# Changing an antibody Fv against phosphoribosyl-AMP cyclohydrolase

Target, phosphoribosyl-AMP cyclohydrolase from Betaproteobacteria: MYKNDKNQQEWLNEIKFDENGLIQVIIQDINSKILLMSAWMNIETLQESLNTGYTVYWSRSRKQIWHKGYLSGNFQIIREIRLDCDGDVILMQVEQINSISCHTGRNSCFFRKLVQKNNNEFIWDIVDNVIKDPKLIYSSKDKNE

Starting Fv, heavy (H:) and light (L:) chains each numbered sequentially: VH: QVQLLESGAELARPGASVKLSCKASGYFLTFLQIQWVRQRPGQGLEWIGAINLLLGTTRYSQKFKGKATLTADTSSSTASMQLSSLASEDSAVYYCARLQIVEGYWGQGTSVTVSS VL: DIQMTQSPSSLSASLGGKVTITCKANQDISNFVAWYQHKPGKGPRLLIYYTSRLQSGISSRFSGSGSGRDYSFSISNLEPEDAATYYCLQLYSKILTFGGGTKLEIK

Backbone model:
Amino acid sequence: MYKNDKNQQEWLNEIKFDENGLIQVIIQDINSKILLMSAWMNIETLQESLNTGYTVYWSRSRKQIWHKGYLSGNFQIIREIRLDCDGDVILMQVEQINSISCHTGRNSCFFRKLVQKNNNEFIWDIVDNVIKDPKLIYSSKDKNE
Amino acid sequence: QVQLLESGAELARPGASVKLSCKASGYFLTFLQIQWVRQRPGQGLEWIGAINLLLGTTRYSQKFKGKATLTADTSSSTASMQLSSLASEDSAVYYCARLQIVEGYWGQGTSVTVSS
Amino acid sequence: DIQMTQSPSSLSASLGGKVTITCKANQDISNFVAWYQHKPGKGPRLLIYYTSRLQSGISSRFSGSGSGRDYSFSISNLEPEDAATYYCLQLYSKILTFGGGTKLEIK
Repeated sequence: MYKNDKNQQEWLNEIKFDENGLIQVIIQDINSKILLMSAWMNIETLQESLNTGYTVYWSRSRKQIWHKGYLSGNFQIIREIRLDCDGDVILMQVEQINSISCHTGRNSCFFRKLVQKNNNEFIWDIVDNVIKDPKLIYSSKDKNE
Repeated sequence: QVQLLESGAELARPGASVKLSCKASGYFLTFLQIQWVRQRPGQGLEWIGAINLLLGTTRYSQKFKGKATLTADTSSSTASMQLSSLASEDSAVYYCARLQIVEGYWGQGTSVTVSS
Repeated sequence: DIQMTQSPSSLSASLGGKVTITCKANQDISNFVAWYQHKPGKGPRLLIYYTSRLQSGISSRFSGSGSGRDYSFSISNLEPEDAATYYCLQLYSKILTFGGGTKLEIK
């Protein structure tokens, strides 16, 4: 069945971007259900993500498009997209290539857990292993061989 | 995993049109982009175009603009390609495929024979 | 459209040997190259993606390398089932392009 452009645009209107034209995106591994990272998209990077099938973010710090995995090969293949009840957060369930989402070489960027060390001290304990040393991830991409 | 099942072989006369279909099955089909590829006898693979089932957007190789028309029905996870104004050089095996950065799934191929 | 020049168009090799196939793009394609195996009567099979990444379930006898415009694909320790036609594919552009193919015969 053929669909016209009008029907394909109506669902996009339910997405509420903030005053800077951005929406927060939560990334979850489709198989393990682990929350991998959070990032931001604008309408252009959201549409590029839907066109390519892998996540494309807006980098607030670099003020530019961020094609996740372009340098590392650790692409995030979009499998399902959900919108939260208020319409202002997107959940993307992905297959994480090489199981590394974080620039630290870990599966998840949420690897620091708040724990009570003793009665008077709370710390951010590192609770997840480095899967691949970031130096190896990026140095292998820089080699001319 | 995704499986792609193509429609059966087609026989056509010059000047006619045929419509080939490709049904996707498996899971994670909502964001499926279906590619179409041709192989004429004794020739290599030629990319025809692609359709995004969610957005309905299409892309065509310049060679196939006006020859191929891609459509999709997201409710049935089916992509279709219509080949118009058939000529003998359109006789080929036609594949549907999912060709992405990290994936490559292909249908079994559909033979189209145009006989004068 | 981006052009992919694949070489050689055919080659013959002995069991246990090694072959190398090349593809050259007419512009920088930033490692967006895949390599496919195609046997008659079957759909093509993805072997290598993103220049050098081995697809799940594919033997490590297959390998890929390259950058910029120049890409290579190799099969080591050739086996009879390796007889097939091999293609490179660029996925840098929204308009995809295959190389011309390389028919490999095993003697």

All structures and binding outcomes here are computed predictions, not measurements.

## H:L55E and H:G56R

In CDR-H2, H:L55 rests against target L50 and N51, while H:G56 grazes target Q8. Do these changes compromise predicted binding?

No, the variant roughly matches the starting design, which remains the incumbent. The pose shifts, and H:E55 and H:R56 only brush target N51 and Y2. H:Q100 gains a hydrogen bond to the target T52 backbone, perhaps offsetting a lost salt bridge between L:K94 and target E48.

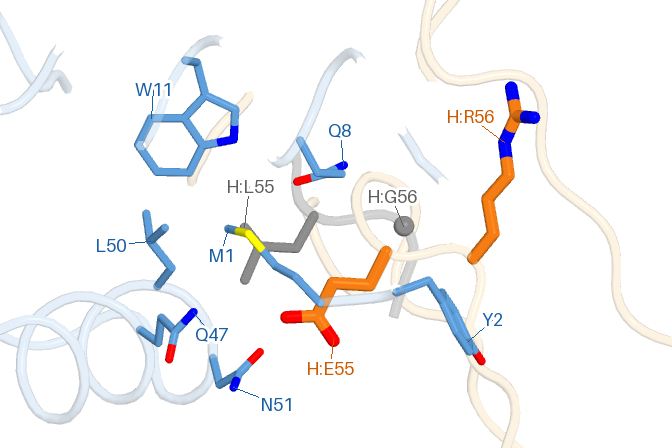
H:L55E and H:G56R near target Q8, L50 and N51, with old side chains gray, new ones orange and target residues blue. Only one of the repeated predictions is pictured each time, with dashes for its possible hydrogen bonds; a bond that most other predictions lack is treated as absent in the text.

## H:L29F and H:V102A

H:L29 in CDR-H1 has no steady contact, and H:V102 in CDR-H3 lies against target I77 and I97. Is the variant predicted to bind worse than the incumbent?

No, about the same, so neither change is kept. H:F29 covers the target strand from I78 to I81. H:A102 hydrogen-bonds to target Y54 through its backbone but loses I77, so gains and losses may cancel.

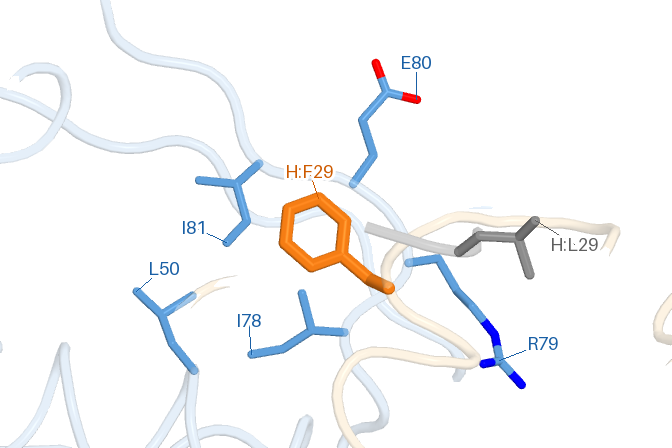
H:L29F beside target L50 and I78 to I81, with the old binder overlaid on the new pose.

## H:L54Y and H:L55I

These CDR-H2 leucines share target L50, with H:L54 also touching W11 and H:L55 touching N51. What happens to predicted binding?

It falls sharply, and the pair is dropped. The model cannot place the binder reliably, leaving no contacts to explain why. A bulky ring or a branch near the backbone may fit poorly here.

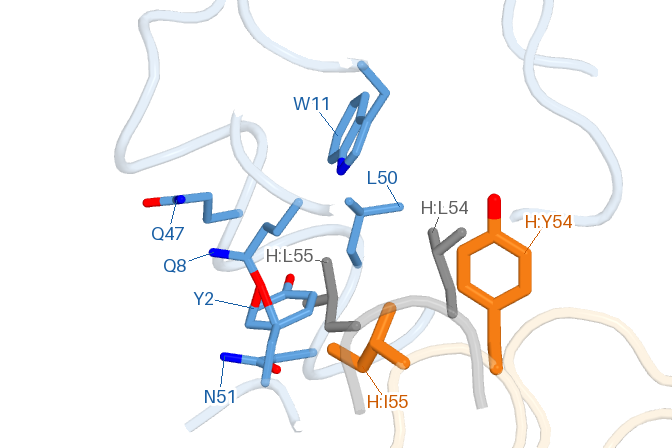
H:L54Y and H:L55I with target W11, L50 and N51.

## H:F31I and H:I101L

H:F31 in CDR-H1 meets target L50, I78 and I81, and H:I101 in CDR-H3 meets target Y54 and F75. How does predicted affinity respond?

It holds steady, and the incumbent stays. H:L101 keeps both aromatic partners, while H:I31 makes no lasting contact. The ring at H:31 seems dispensable, though new packing between L:R53 and target G73 may compensate.

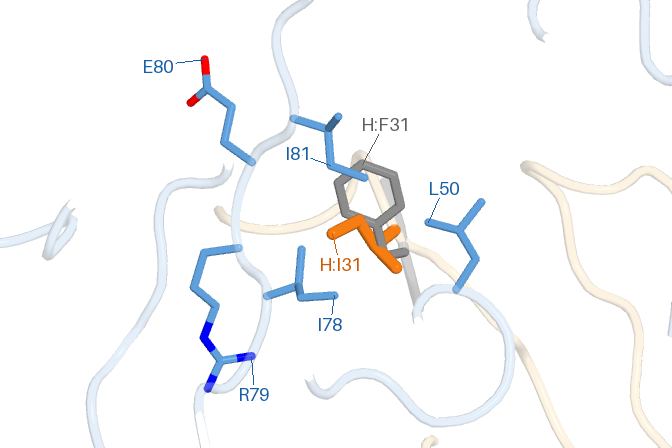
H:F31I near target L50, I78 and I81.

## H:L29F, H:L53R and L:Y50V

Neither H:L29 nor H:L53 in CDR-H2 holds a steady contact. L:Y50 in CDR-L2 hydrogen-bonds to the target Y70 backbone and leans on G73 and F75. Do these changes compromise predicted binding?

No, they improve it, and all three enter the new incumbent. In a shifted pose, H:F29 spans target L50 and I78 to I81, H:R53 finds no steady partner, and L:V50 retains F75. Burying a ring against that largely hydrophobic patch plausibly helps, but H:L29F brought no net gain alongside H:V102A, so the credit stays shared.

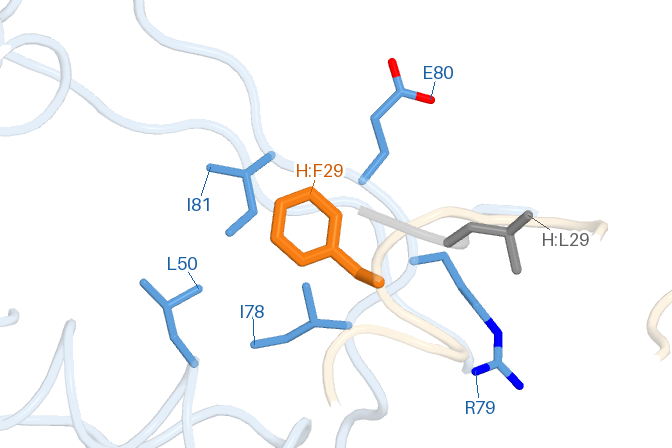
H:L29F with target L50 and I78 to I81, the old binder superposed on the new pose.

## H:F29L and H:Q100R

H:F29 covers that patch, and H:Q100 in CDR-H3 hydrogen-bonds to the backbone of target T52 and G53. Is this variant predicted to be a worse binder?

Yes, and it is discarded. H:L29 keeps only target E80 and I81. H:R100 trades the hydrogen bonds for contact with target Y54 and brings positive charge near R79. Reduced packing and repulsion could both contribute.

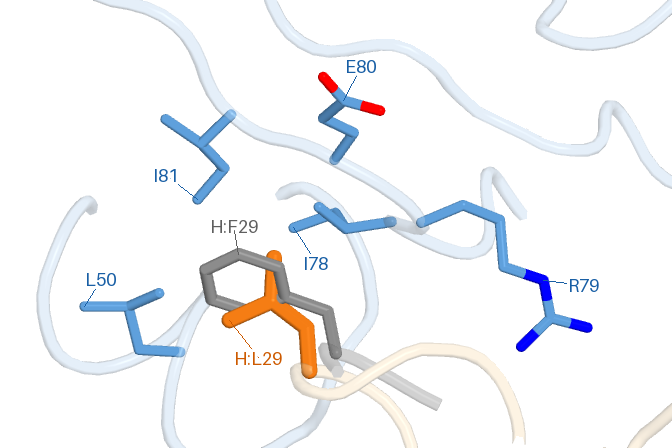
H:F29L beside target L50 and I78 to I81.

## H:Y27F, H:L54I and L:F32I

H:Y27 in CDR-H1 touches target I30 and R79, H:L54 touches target W11 and L50, and L:F32 in CDR-L1 touches target Y70. What happens to predicted binding?

It goes down, so the incumbent stands. Both isoleucines keep their predecessors' partners, but H:F27 loses target I30, and L:S30 loses its backbone hydrogen bond to target Y70. These small losses may add up.

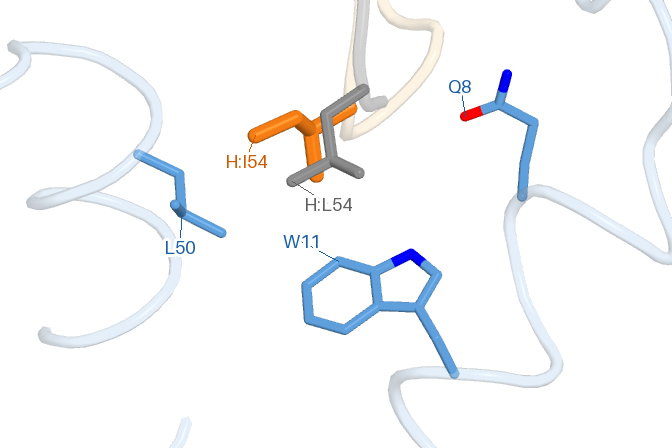
H:L54I with target Q8, W11 and L50.

## H:F29K, H:N52D and H:L55Y

H:F29 fills its patch, while in CDR-H2 H:N52 skims target L50 and N51, and H:L55 skims target Y2, Q8, W11 and N51. How does predicted affinity respond?

It drops steeply, and nothing is kept. No dependable pose emerges. Lysine probably suits a hydrophobic patch beside target R79 poorly, but the CDR-H2 changes could matter as much.

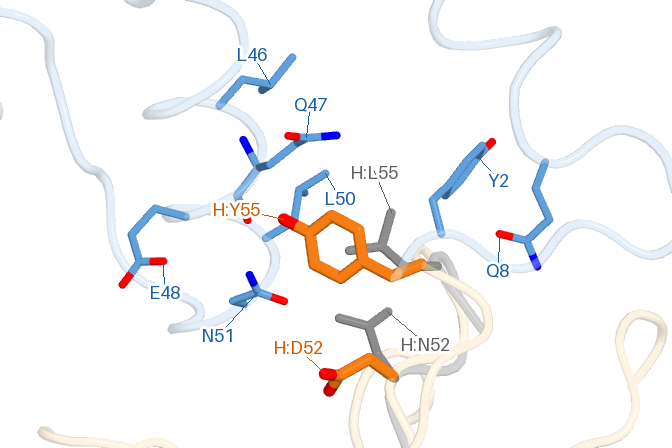
H:N52D and H:L55Y near target Q47, L50 and N51.

## H:Q33R and L:F32E

H:Q33 in CDR-H1 hydrogen-bonds to the target N51 backbone, and L:F32 sits against target Y70. Do these changes compromise predicted binding?

No, the variant matches the incumbent without replacing it. H:R33 keeps the bond and adds one to the N51 side chain, while L:E32 scarcely reaches target Y70. The added bond may balance the lost packing.

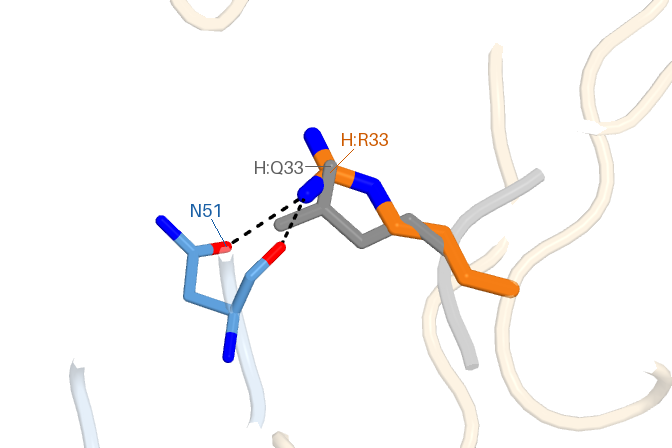
H:Q33R beside target N51.

## H:I101Y and H:V102W

In CDR-H3, H:I101 contacts target Y54 and F75, and H:V102 contacts target F75, I77 and I97. Is the variant predicted to bind worse?

Yes, far worse, and both changes are dropped. H:Y101 loses target F75, and H:W102 gains Y54 but loses I97. The pose moves, breaking hydrogen bonds from H:T30 to target R79 and H:Q33 to target N51. Two large rings probably overfill this site.

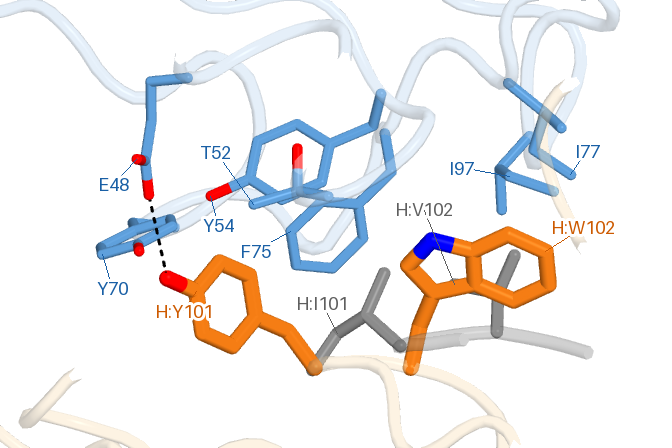
H:I101Y and H:V102W among target Y54, F75, I77 and I97.

## H:L54R, L:F32Y and L:K94H

H:L54 nestles against target W11 and L50, L:F32 meets target Y70, and L:K94 in CDR-L3 forms a salt bridge with target E48. What happens to predicted binding?

It plunges, and the incumbent remains. With no trustworthy pose, the cause is uncertain. Arginine puts charge at a hydrophobic contact, and mostly neutral histidine is a poor partner for glutamate.

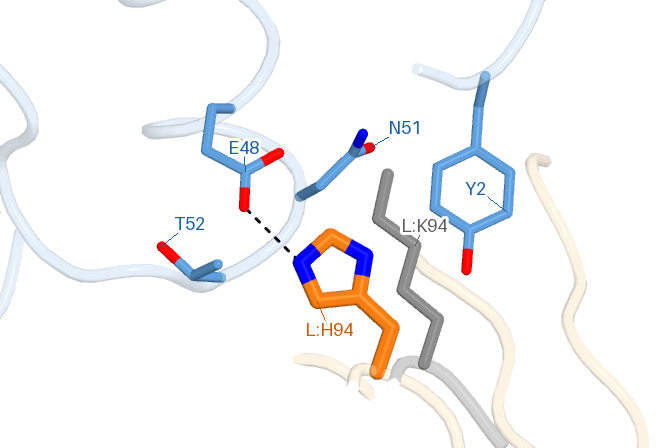
L:K94H near target E48, N51 and T52.

## H:N52D, H:L55I and H:T57L

In CDR-H2, H:N52 and H:L55 lightly touch the target around N51, while H:T57 has no steady partner. How does predicted affinity respond?

It falls a long way, and none is kept. The new residues only graze the target, and in a shifted pose H:F29 loses target E80 and I81. These loosely contacting positions may matter by shaping the loop.

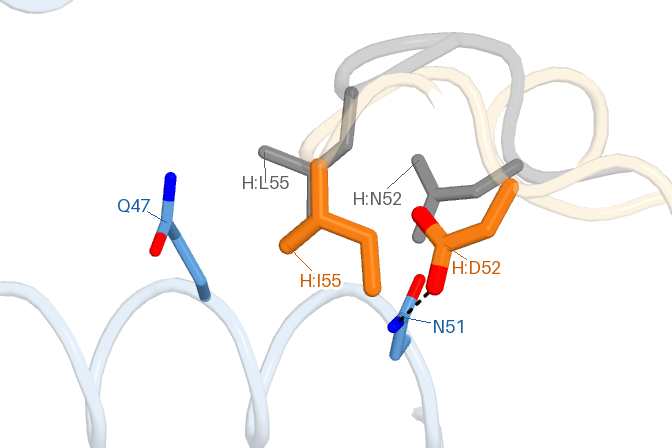
H:N52D and H:L55I near target Q47 and N51, with the old binder overlaid on the new pose.

## H:F29L, H:Q33Y and L:F32E

H:F29 covers target L50 and I78 to I81, H:Q33 bonds to the target N51 backbone, and L:F32 contacts target Y70. Do these changes compromise predicted binding?

No, it is about level, and the incumbent stays. H:L29 holds target R79 to I81, while H:Y33 and L:E32 make only glancing contact, and H:L54 loses its packing. New contacts from H:E103 to target I77 and H:Y105 to target R79 only partly explain the tie. This step suggests H:F29L alone may not account for the earlier decline with H:Q100R.

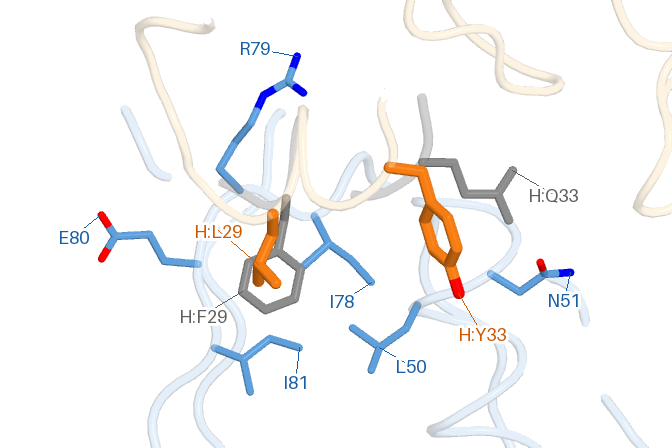
H:F29L and H:Q33Y with target L50, N51 and I78 to I81.

## H:I101Q and L:R53N

H:I101 lies against target Y54 and F75. L:R53 in CDR-L2 hydrogen-bonds to the backbone of target L71 and S72 and touches G73. Is the variant predicted to bind worse?

No, it is predicted to bind better, and both changes are kept. H:Q101 adds target Y70 to its partners, while L:N53 just brushes target S72 and G73. H:N52 gains a hydrogen bond to the target L50 backbone, though H:E103 loses its salt bridge with target R79. Glutamine's longer reach may suit the aromatic cluster, but neither change is tested alone.

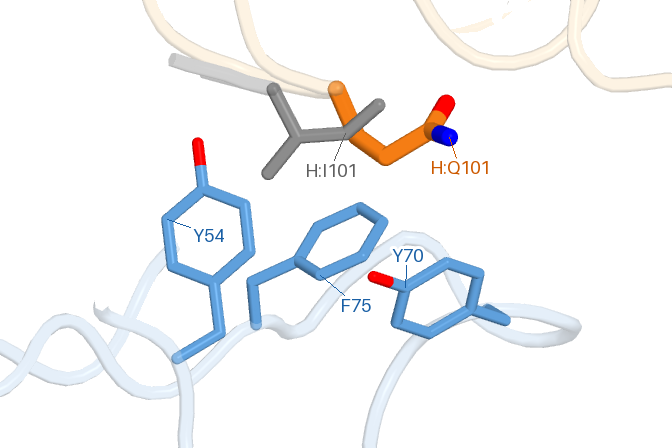
H:I101Q among target Y54, Y70 and F75.

## What this target wants

The best design carries H:L29F, H:L53R, H:I101Q, L:Y50V and L:R53N. It is predicted to bind far better than the start, with moderate confidence in the interface.

Final sequence: VH: QVQLLESGAELARPGASVKLSCKASGYFFTFLQIQWVRQRPGQGLEWIGAINRLLGTTRYSQKFKGKATLTADTSSSTASMQLSSLASEDSAVYYCARLQQVEGYWGQGTSVTVSS VL: DIQMTQSPSSLSASLGGKVTITCKANQDISNFVAWYQHKPGKGPRLLIYVTSNLQSGISSRFSGSGSGRDYSFSISNLEPEDAATYYCLQLYSKILTFGGGTKLEIK

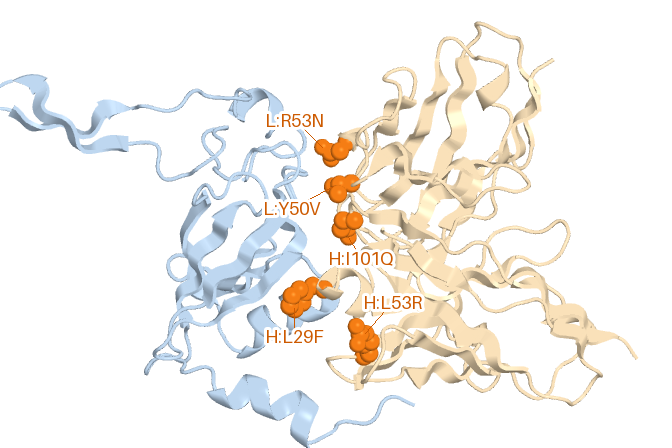
The final complex, with target pale blue, binder pale orange and side chains that differ from the start as orange spheres.

The predictions favor hydrophobic cover for target L50 and I78 to I81 from phenylalanine at H:29, though leucine can serve, and for target W11 and L50 from leucine at H:54. They favor modest side chains, glutamine at H:101 and valine at H:102, against target Y54, Y70, F75 and I77. Hydrogen bonds from H:Q33 and H:N52 to the target's helix backbone, and the salt bridge from L:K94 to target E48, complete the interface. H:31 and L:32 appear more forgiving.

The predictions disfavor paired large rings at H:101 and H:102, positive charge near target R79 at H:29 or H:100, replacement of H:L54, and H:N52D combined with changes at H:55. Each warning comes from changes made together, so none proves a single residue's effect.